Side-chain replacements in a minibinder against a Hadarchaeum yellowstonense protein

The starting design is a 72-residue minibinder that lays its first strand alongside a strand of its target, a restriction endonuclease domain-containing protein from Hadarchaeum yellowstonense. All structures and effects on binding described here are computational predictions, not measurements.

Target sequence: MRILLEVVVRESAFAELPEYRLWDEDGRRVLAVVQIPRSEQRSPLADALLSLPYLFNQFASAGVKEVGWKGYIPSGRLRPASAWLLYGEVREPDLAEARAKALDIARSNGIRLDPDPAEGKVGKLGELDLAGLLNSDNKTVQKDQSVRSRLK

Starting design: SIIIFIIIGANGQALGFPIYQEPESRDKTVKAIREVLEQLKDEPEYRRITVETALEYIKDPELRERVRKLLQ

The two are predicted to dock like this:
């Protein structure tokens, strides 16, 4: 089974609430929602990353074999939040450990992860991002997708 | 169609329930959510967040009202 992973942070009356959304392989229908425990001392994405080993154990149990990435690319980022969980820069040791555990679960269960959607764009970002540097309103989202397309 | 809803607790334990979208399955969905909320009886914030989040994935107005009343 192939699914697309989305990470969303929703606002409630009391907190920013992170959740996983698991989409079918075409990205058309939500199959599952996973509510992530909130921590007031961490960002919502850090809370999502800390829960990643649990999520990948659920993938193994459900027979998920392939995971792709879905979601909006936030301003100033090269990846949707879902892909950032696996490929983004992380300096905190506990976040790095959670990612490593999730990757070990994926490897041990034959779960294939789509490659980093930013791969190749980082090098080309430096060469192709002149419009983005001159335009301050969408540093990464538009230059990832639209600036590269328009310049070719 | 079915959406599987999972709640991860702070201790890593999880609870789950199905959300059935079809009107003929409303009772199944309400029963499943009520059972999870009973397991969360000592965690009123988690109960409220669970219902609020589930309502984002329920389109049926009658089902939404029945689920909202489970917090009472």
């Amino acid at each position: 089974m192939r699914i697309l992973l989305e990470v969303v942070v929703r606002e409630s009356a009391f907190a920013e609430l992170p959740e996983y959304r698991l989409w079918d392989e075409d990205g058309r229908r939500v199959l599952a929602v996973v509510q992530i425990p909130r921590s007031e001392q961490r960002s919502p994405l850090a809370d999502a990353l800390l829960s990643l080993p649990y999520l990948f154990n659920q993938f193994a149990s459900a027979g998920v074999k392939e995971v792709g990435w879905k979601g909006y690319i936030p301003s100033g980022r090269l990846r949707p939040a879902s892909a950032w969980l696996l490929y983004g820069e992380v300096r905190e040791p506990d976040l790095a450990e959670a990612r490593a555990k999730a990757l070990d679960i994926a490897r041990s269960n034959g779960i294939r992860l789509d490659p980093d959607p930013a791969e190749g764009k980082v090098g080309k970002l430096g060469e192709l991002d002149l419009a983005g540097l001159l335009n301050s309103d969408n540093k990464t989202v538009q230059k990832d997708q639209s600036v590269r397309s328009r310049l070719k | 169609s079915i959406i599987i809803f999972i709640i991860i607790g702070a201790n890593g334990q999880a609870l789950g329930f199905p959300i059935y979208q079809e009107p003929e399955s409303r009772d199944k969905t309400v029963k499943a959510i009520r059972e999870v909320l009973e397991q969360l009886k000592d965690e009123p914030e988690y109960r409220r967040i669970t219902v609020e989040t589930a309502l984002e994935y329920i389109k049926d107005p009658e089902l939404r009202e029945r689920v909202r009343k489970l917090l009472q």

Binder residues I4, I6 and I8 form backbone hydrogen bonds along the target strand from L31 to Q35, while the side chains of I3, F5, I6 and I8 cover the surface from V30 to P37. Binder I6, I8 and A14 also meet Y54 on a target helix. From the binder's second helix, R48 and I49 rest against target F14 and L17, T53 and E56 reach target R10, and Y57 hydrogen-bonds to target E19 and R21. Each mutant is compared with the parent, the best design up to that point, and all replacements are in the binder.

1. A14E is predicted to be strongly deleterious. In the parent, this alanine on the binder's second strand sits against target Y54, whereas the mutant cannot be placed reliably on the target. A longer, charged side chain is probably hard to accommodate so close to the aromatic ring.

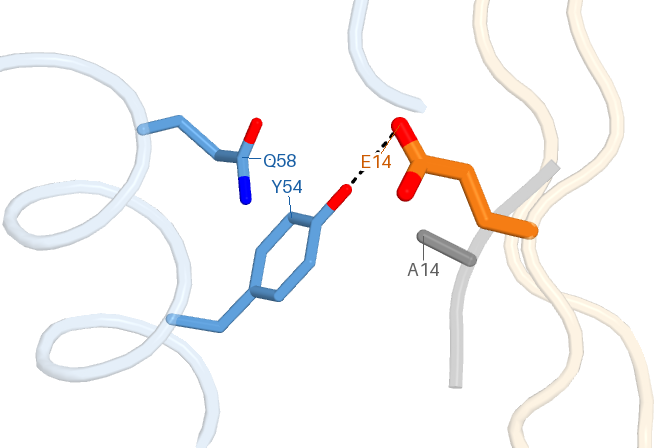
A14E beside target Y54 and Q58, with the old side chain in gray, the new one in orange and target residues in blue. Dashes in these pictures mark polar contacts in a single prediction; the text follows the consensus of the predictions, so the two can differ.

2. Y57R is predicted to be neutral, and the parent is retained. The tyrosine hydrogen-bonds to target E19 and R21 and lies against V33. Arginine gives up these contacts and brings a positive charge close to R21. The binder also moves, so that I3 and F5 take over strand pairing from I4, which may offset the loss.

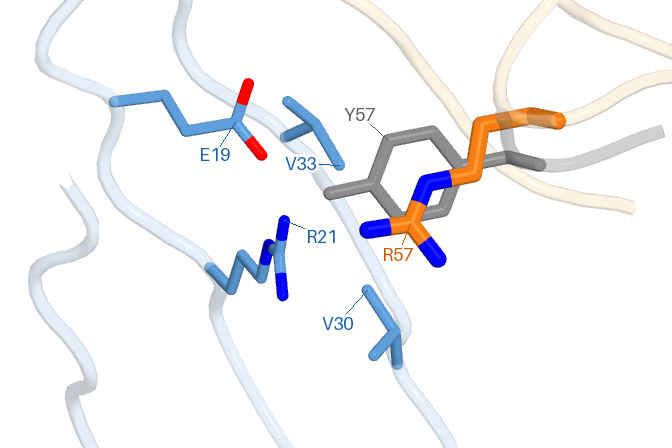
Y57R with target E19, R21, V30 and V33.

3. With I2V, I6L and A14S together, predicted affinity increases, and this mutant becomes the parent. S14 keeps the contact with target Y54 and adds a hydrogen bond to it, suggesting room for a small polar group. L6 preserves the backbone bonds to target V33 and Q35 and the contact with V34, but leaves Y54. Position 2 remains peripheral. The new hydrogen bond is a plausible contributor, although no replacement is tested alone.

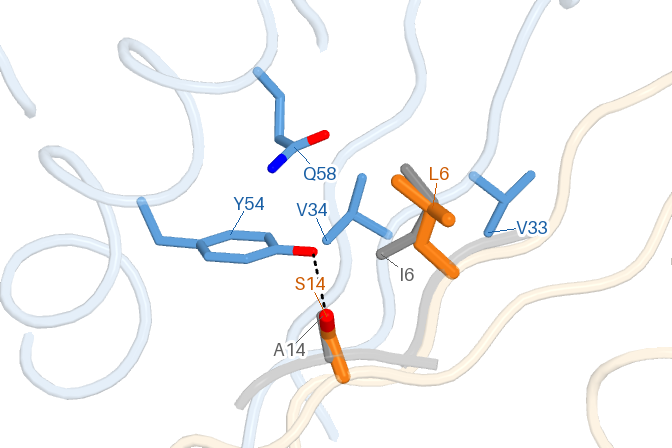
I6L and A14S with target V33, V34, Y54 and Q58.

4. The combination S1D, V2A and E56A is predicted to be harmful. D1 gains a salt bridge to target R29, and A2, like the valine, only grazes L31. On the second helix, A56 loses the parent's salt bridge to target R10 and most of its contact there. An ion pair at the presumably mobile chain end may be a poor exchange, but the effects cannot be separated.

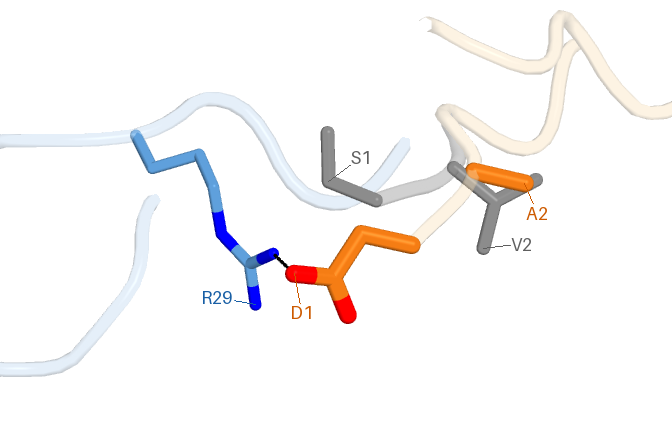
S1D and V2A near target R29.

5. I8V, E56R and Y57N together cause a large decrease in predicted affinity. No dependable binding mode emerges. The replacements shorten the side chain that meets target V34, P37 and Y54, reverse the charge facing R10, and remove the ring that reaches E19, R21 and V33. Any of these could contribute.

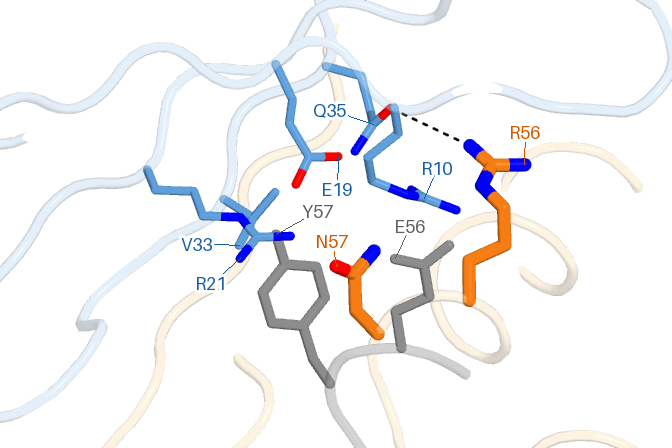
Y57N and E56R with target R10, E19, R21, V33 and Q35.

6. I4M, L6M and I8E are jointly predicted to be very harmful, leaving the binder's position uncertain. All three parent residues pair with the target strand through their backbones. Glutamate would put a charge into the largely nonpolar site around target V34, P37 and Y54, and the flexible methionines may support the strand less well.

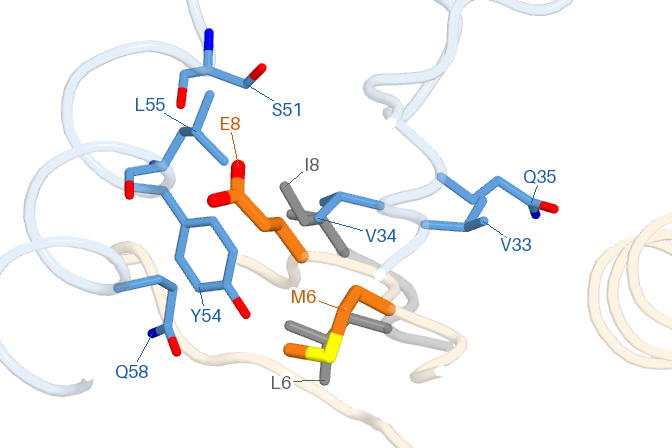
I8E and L6M, overlaid on the parent's pose, with target V33, V34, Q35, Y54 and L55.

7. Predicted affinity decreases with I7P. The isoleucine only brushes target Q35, whereas the proline lies against V34, P37 and Y54, the site that I8 occupies in the parent. I4 loses its backbone bonds, and I3 and F5 bond to target V33 instead. Proline lacks an amide hydrogen and fits poorly within a strand, which may explain the altered pairing.

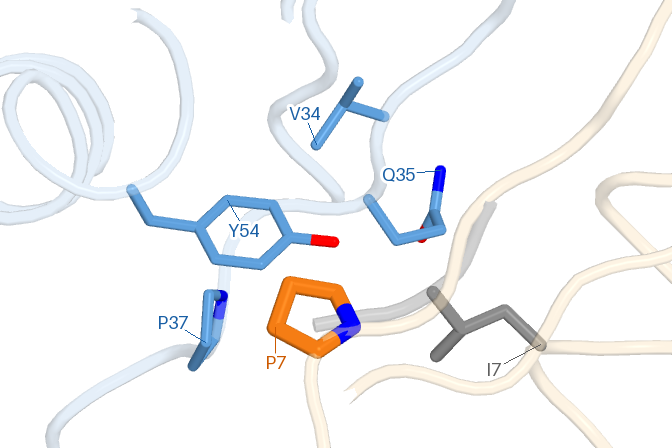
I7P with target V34, Q35, P37 and Y54, the parent overlaid on the mutant's pose.

8. F5L is predicted to be deleterious. Phenylalanine spans target V33 and Q35, but leucine retains only V33, and the salt bridge from binder E56 to target R10 also disappears. The broad ring seems to fill this part of the sheet surface better.

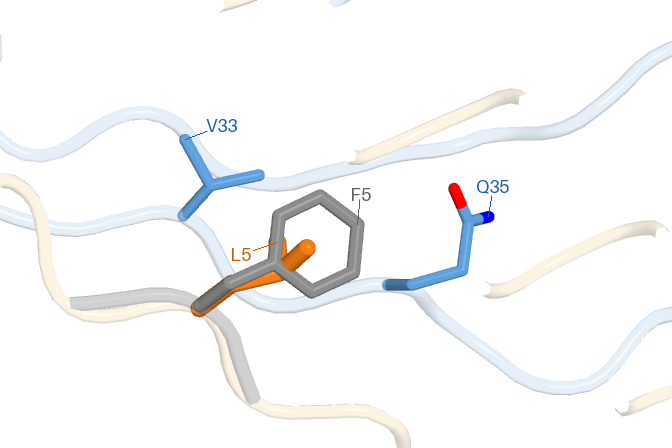
F5L with target V33 and Q35.

9. For R48V, predicted affinity falls sharply. The parent's arginine leans on F14 in a target loop, and the mutant has no well-defined placement. Valine probably cannot reach across the aromatic ring as arginine does, and its branched side chain is less favorable in a helix.

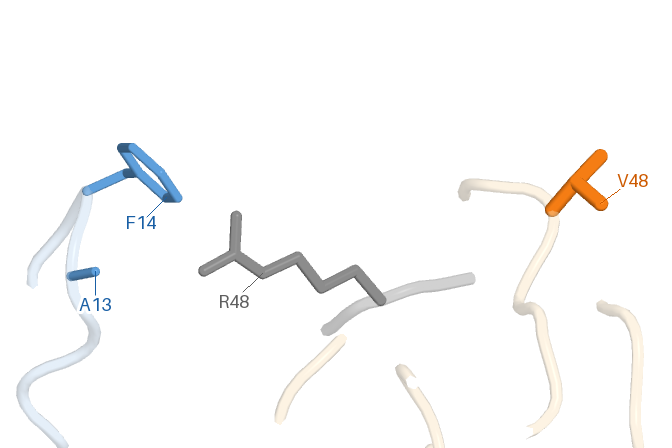
R48V, overlaid on the parent's pose, with target A13 and F14.

10. The triple replacement I3M, F5L and I8K is predicted to be highly deleterious, and no reliable complex is obtained. F5L is already unfavorable alone. Here the isoleucine against target V30 is also replaced, and lysine brings a charge to the site formed by V34, P37 and Y54, which may add to the penalty.

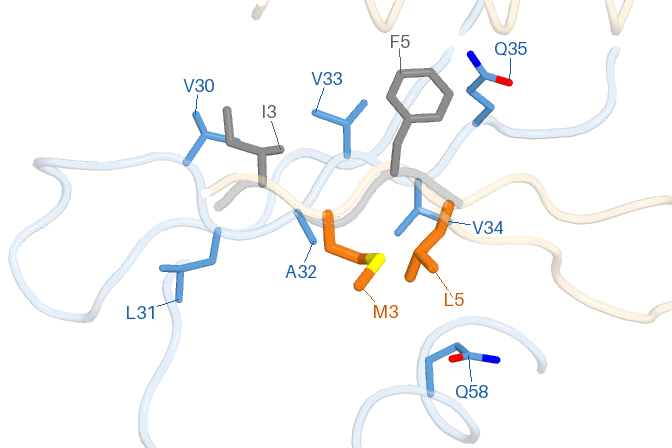
I3M and F5L with target V30 to Q35 and Q58.

11. I7N greatly decreases predicted affinity. Unlike the isoleucine, asparagine engages the target extensively, bonding to the Q35 backbone and to S51 and touching P37 and Y54. However, strand pairing again passes from I4 to I3 and F5, and I3 leaves target V30. Isoleucine may matter chiefly for holding the strand in shape. A similar rearrangement accompanies the neutral mutant 2, so it cannot be the whole explanation.

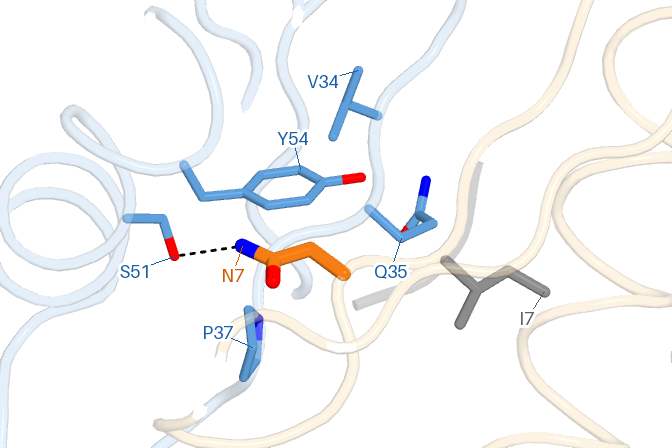
I7N with target V34, Q35, P37, S51 and Y54.

12. L6W is predicted to be harmful. Tryptophan keeps the backbone bonds and the contact with target V34, and extends to L22 and Q58. Elsewhere, binder I3 loses target V30 and binder E56 loses its salt bridge to R10. The bulky ring appears to gain local contact at the expense of the wider fit.

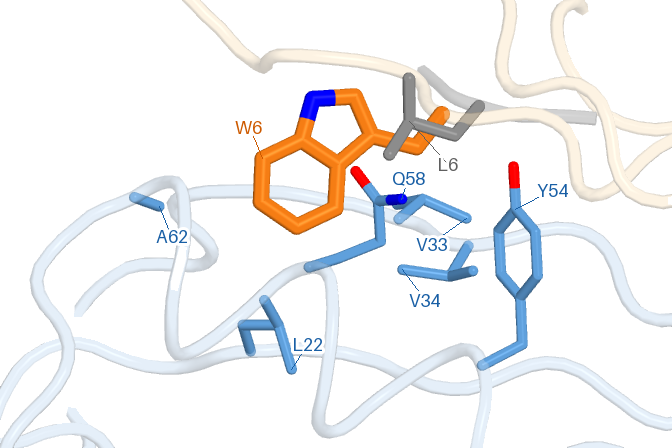
L6W with target L22, V33, V34, Y54, Q58 and A62.

13. A large decrease in predicted affinity follows V2Y. Both valine and tyrosine make only marginal contact with target L31, so the contacts do not account for this result.

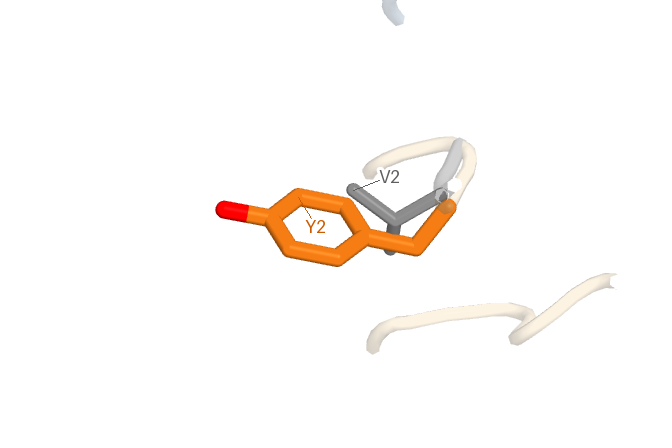
V2Y, with no target residue near enough to be drawn.

14. E45K is predicted to be strongly beneficial, and this mutant becomes the parent. The glutamate on the second helix scarcely reaches target F14, whereas lysine lies against it. A long, positively charged side chain suits an aromatic ring, as R48 also suggests. The binder settles differently, bringing V2 and I4 onto L130 in a target helix and I7 onto P37, while I8 leaves P37 and E56 draws away from R10. The gain may owe as much to this reseating as to the lysine contact.

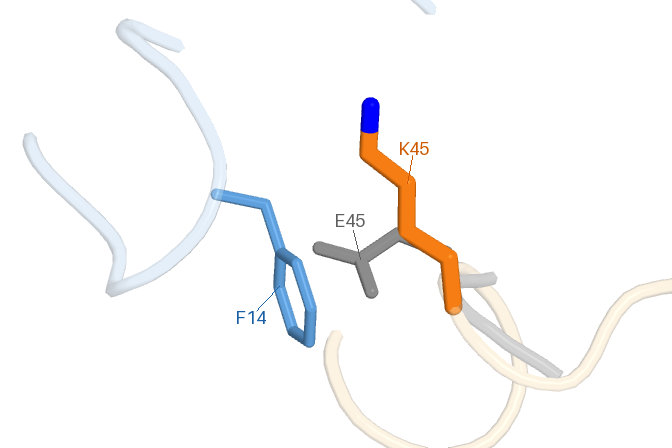
E45K with target F14, the parent overlaid on the mutant's pose.

15. With I8Q, predicted affinity decreases. In the current parent, I8 fits among target V34, Y54 and L55. Glutamine keeps V34 and the backbone bond to Q35 and gains a hydrogen bond to Q58, but loses Y54 and L55. Binder V2 also leaves target L130, although E56 returns to R10. The polar contact apparently does not repay the lost hydrophobic burial.

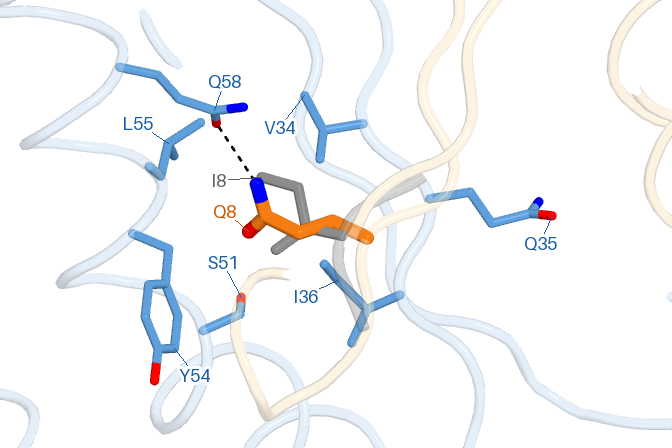
I8Q with target V34, Q35, Y54, L55 and Q58.

16. I7P, now made in the parent carrying K45, is predicted to be severely harmful. Isoleucine touches target P37, while proline again takes up the site at V34, P37 and Y54. The binder slides, with I3 replacing I4 as the backbone partner of target L31 and V2 moving from L130 to V30. As before, proline seems to disturb the strand, here also costing a newly gained helix contact.

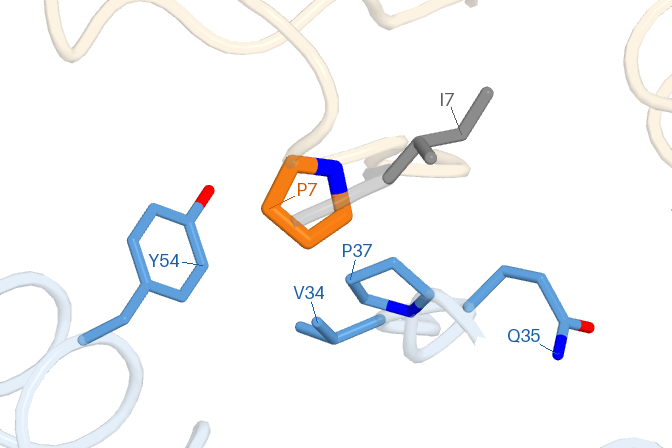
I7P with target V34, Q35, P37 and Y54.

17. Combining V2L, G9F and G12S lowers predicted affinity steeply, and the binding mode becomes uncertain. In the parent, V2 contacts target L130, G9 lies just within reach of P37 and Y54, and the G12 backbone hydrogen-bonds to N138. Larger residues could crowd these sites or strain the binder's turn, but no single cause is isolated.

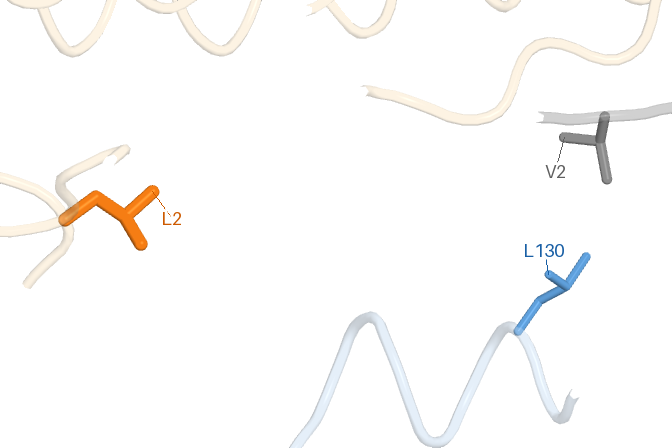
V2L, overlaid on the parent's pose, with target L130.

18. F5Y is predicted to be strongly deleterious. The phenylalanine covers target V33 and Q35, whereas the mutant yields no trustworthy complex. The added hydroxyl may lack room or a bonding partner. Together with F5L, this suggests a site that needs a full-sized ring without a polar tip.

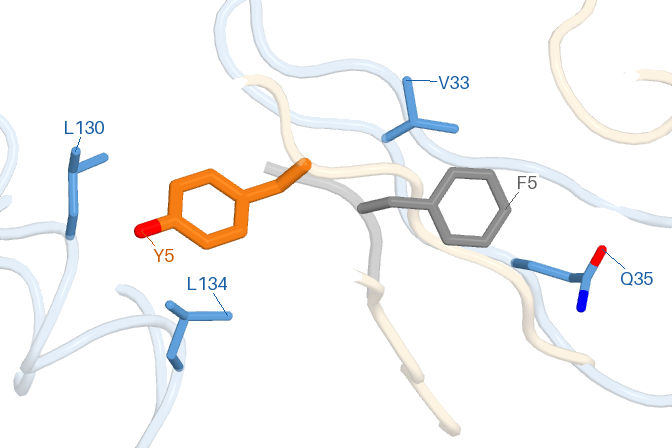
F5Y, overlaid on the parent's pose, with target V33, Q35, L130 and L134.

The best design overall is mutant 14, which carries I2V, I6L, A14S and E45K and has much higher predicted affinity than the starting design.

Final design: SVIIFLIIGANGQSLGFPIYQEPESRDKTVKAIREVLEQLKDEPKYRRITVETALEYIKDPELRERVRKLLQ

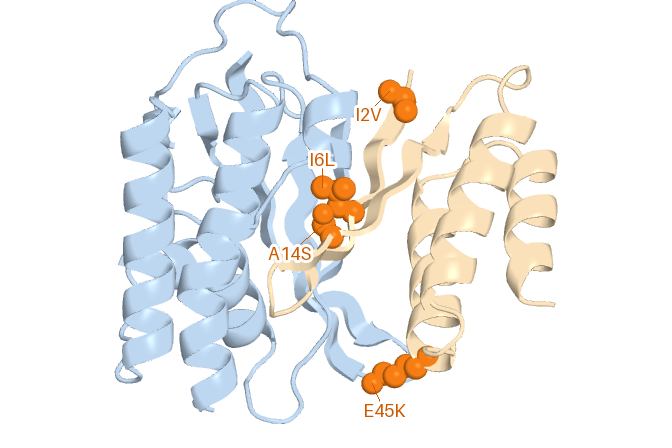
The final complex, with the target in pale blue, the binder in pale orange and side chains that differ from the start as orange spheres.

The predictions favor a hydrophobic binder strand paired with target L31 to Q35 through the backbones of I4, L6 and I8. Medium-sized aliphatic side chains suit these positions, with I4 reaching target L130, L133 and L134, L6 meeting V34 and L133, and I8 filling the site at V34, Y54 and L55. Position 5 favors phenylalanine over leucine or tyrosine, and position 7 favors isoleucine over proline or asparagine. Valine at position 2 and a small residue at position 14 are compatible with this arrangement.

On the binder's second helix, the predictions favor long, positively charged side chains at positions 45 and 48, joined by I49 around target F14. Binder Y46, T50 and Y57 add hydrogen bonds to the target's R38 backbone, Q35, and E19 and R21, respectively, although position 57 tolerates arginine in the starting design. The predictions disfavor polar residues at position 8, bulky rings at positions 2 and 6, glutamate at position 14 and valine at position 48. A new local contact is generally not expected to help when it displaces the paired strand or sacrifices hydrophobic contacts elsewhere.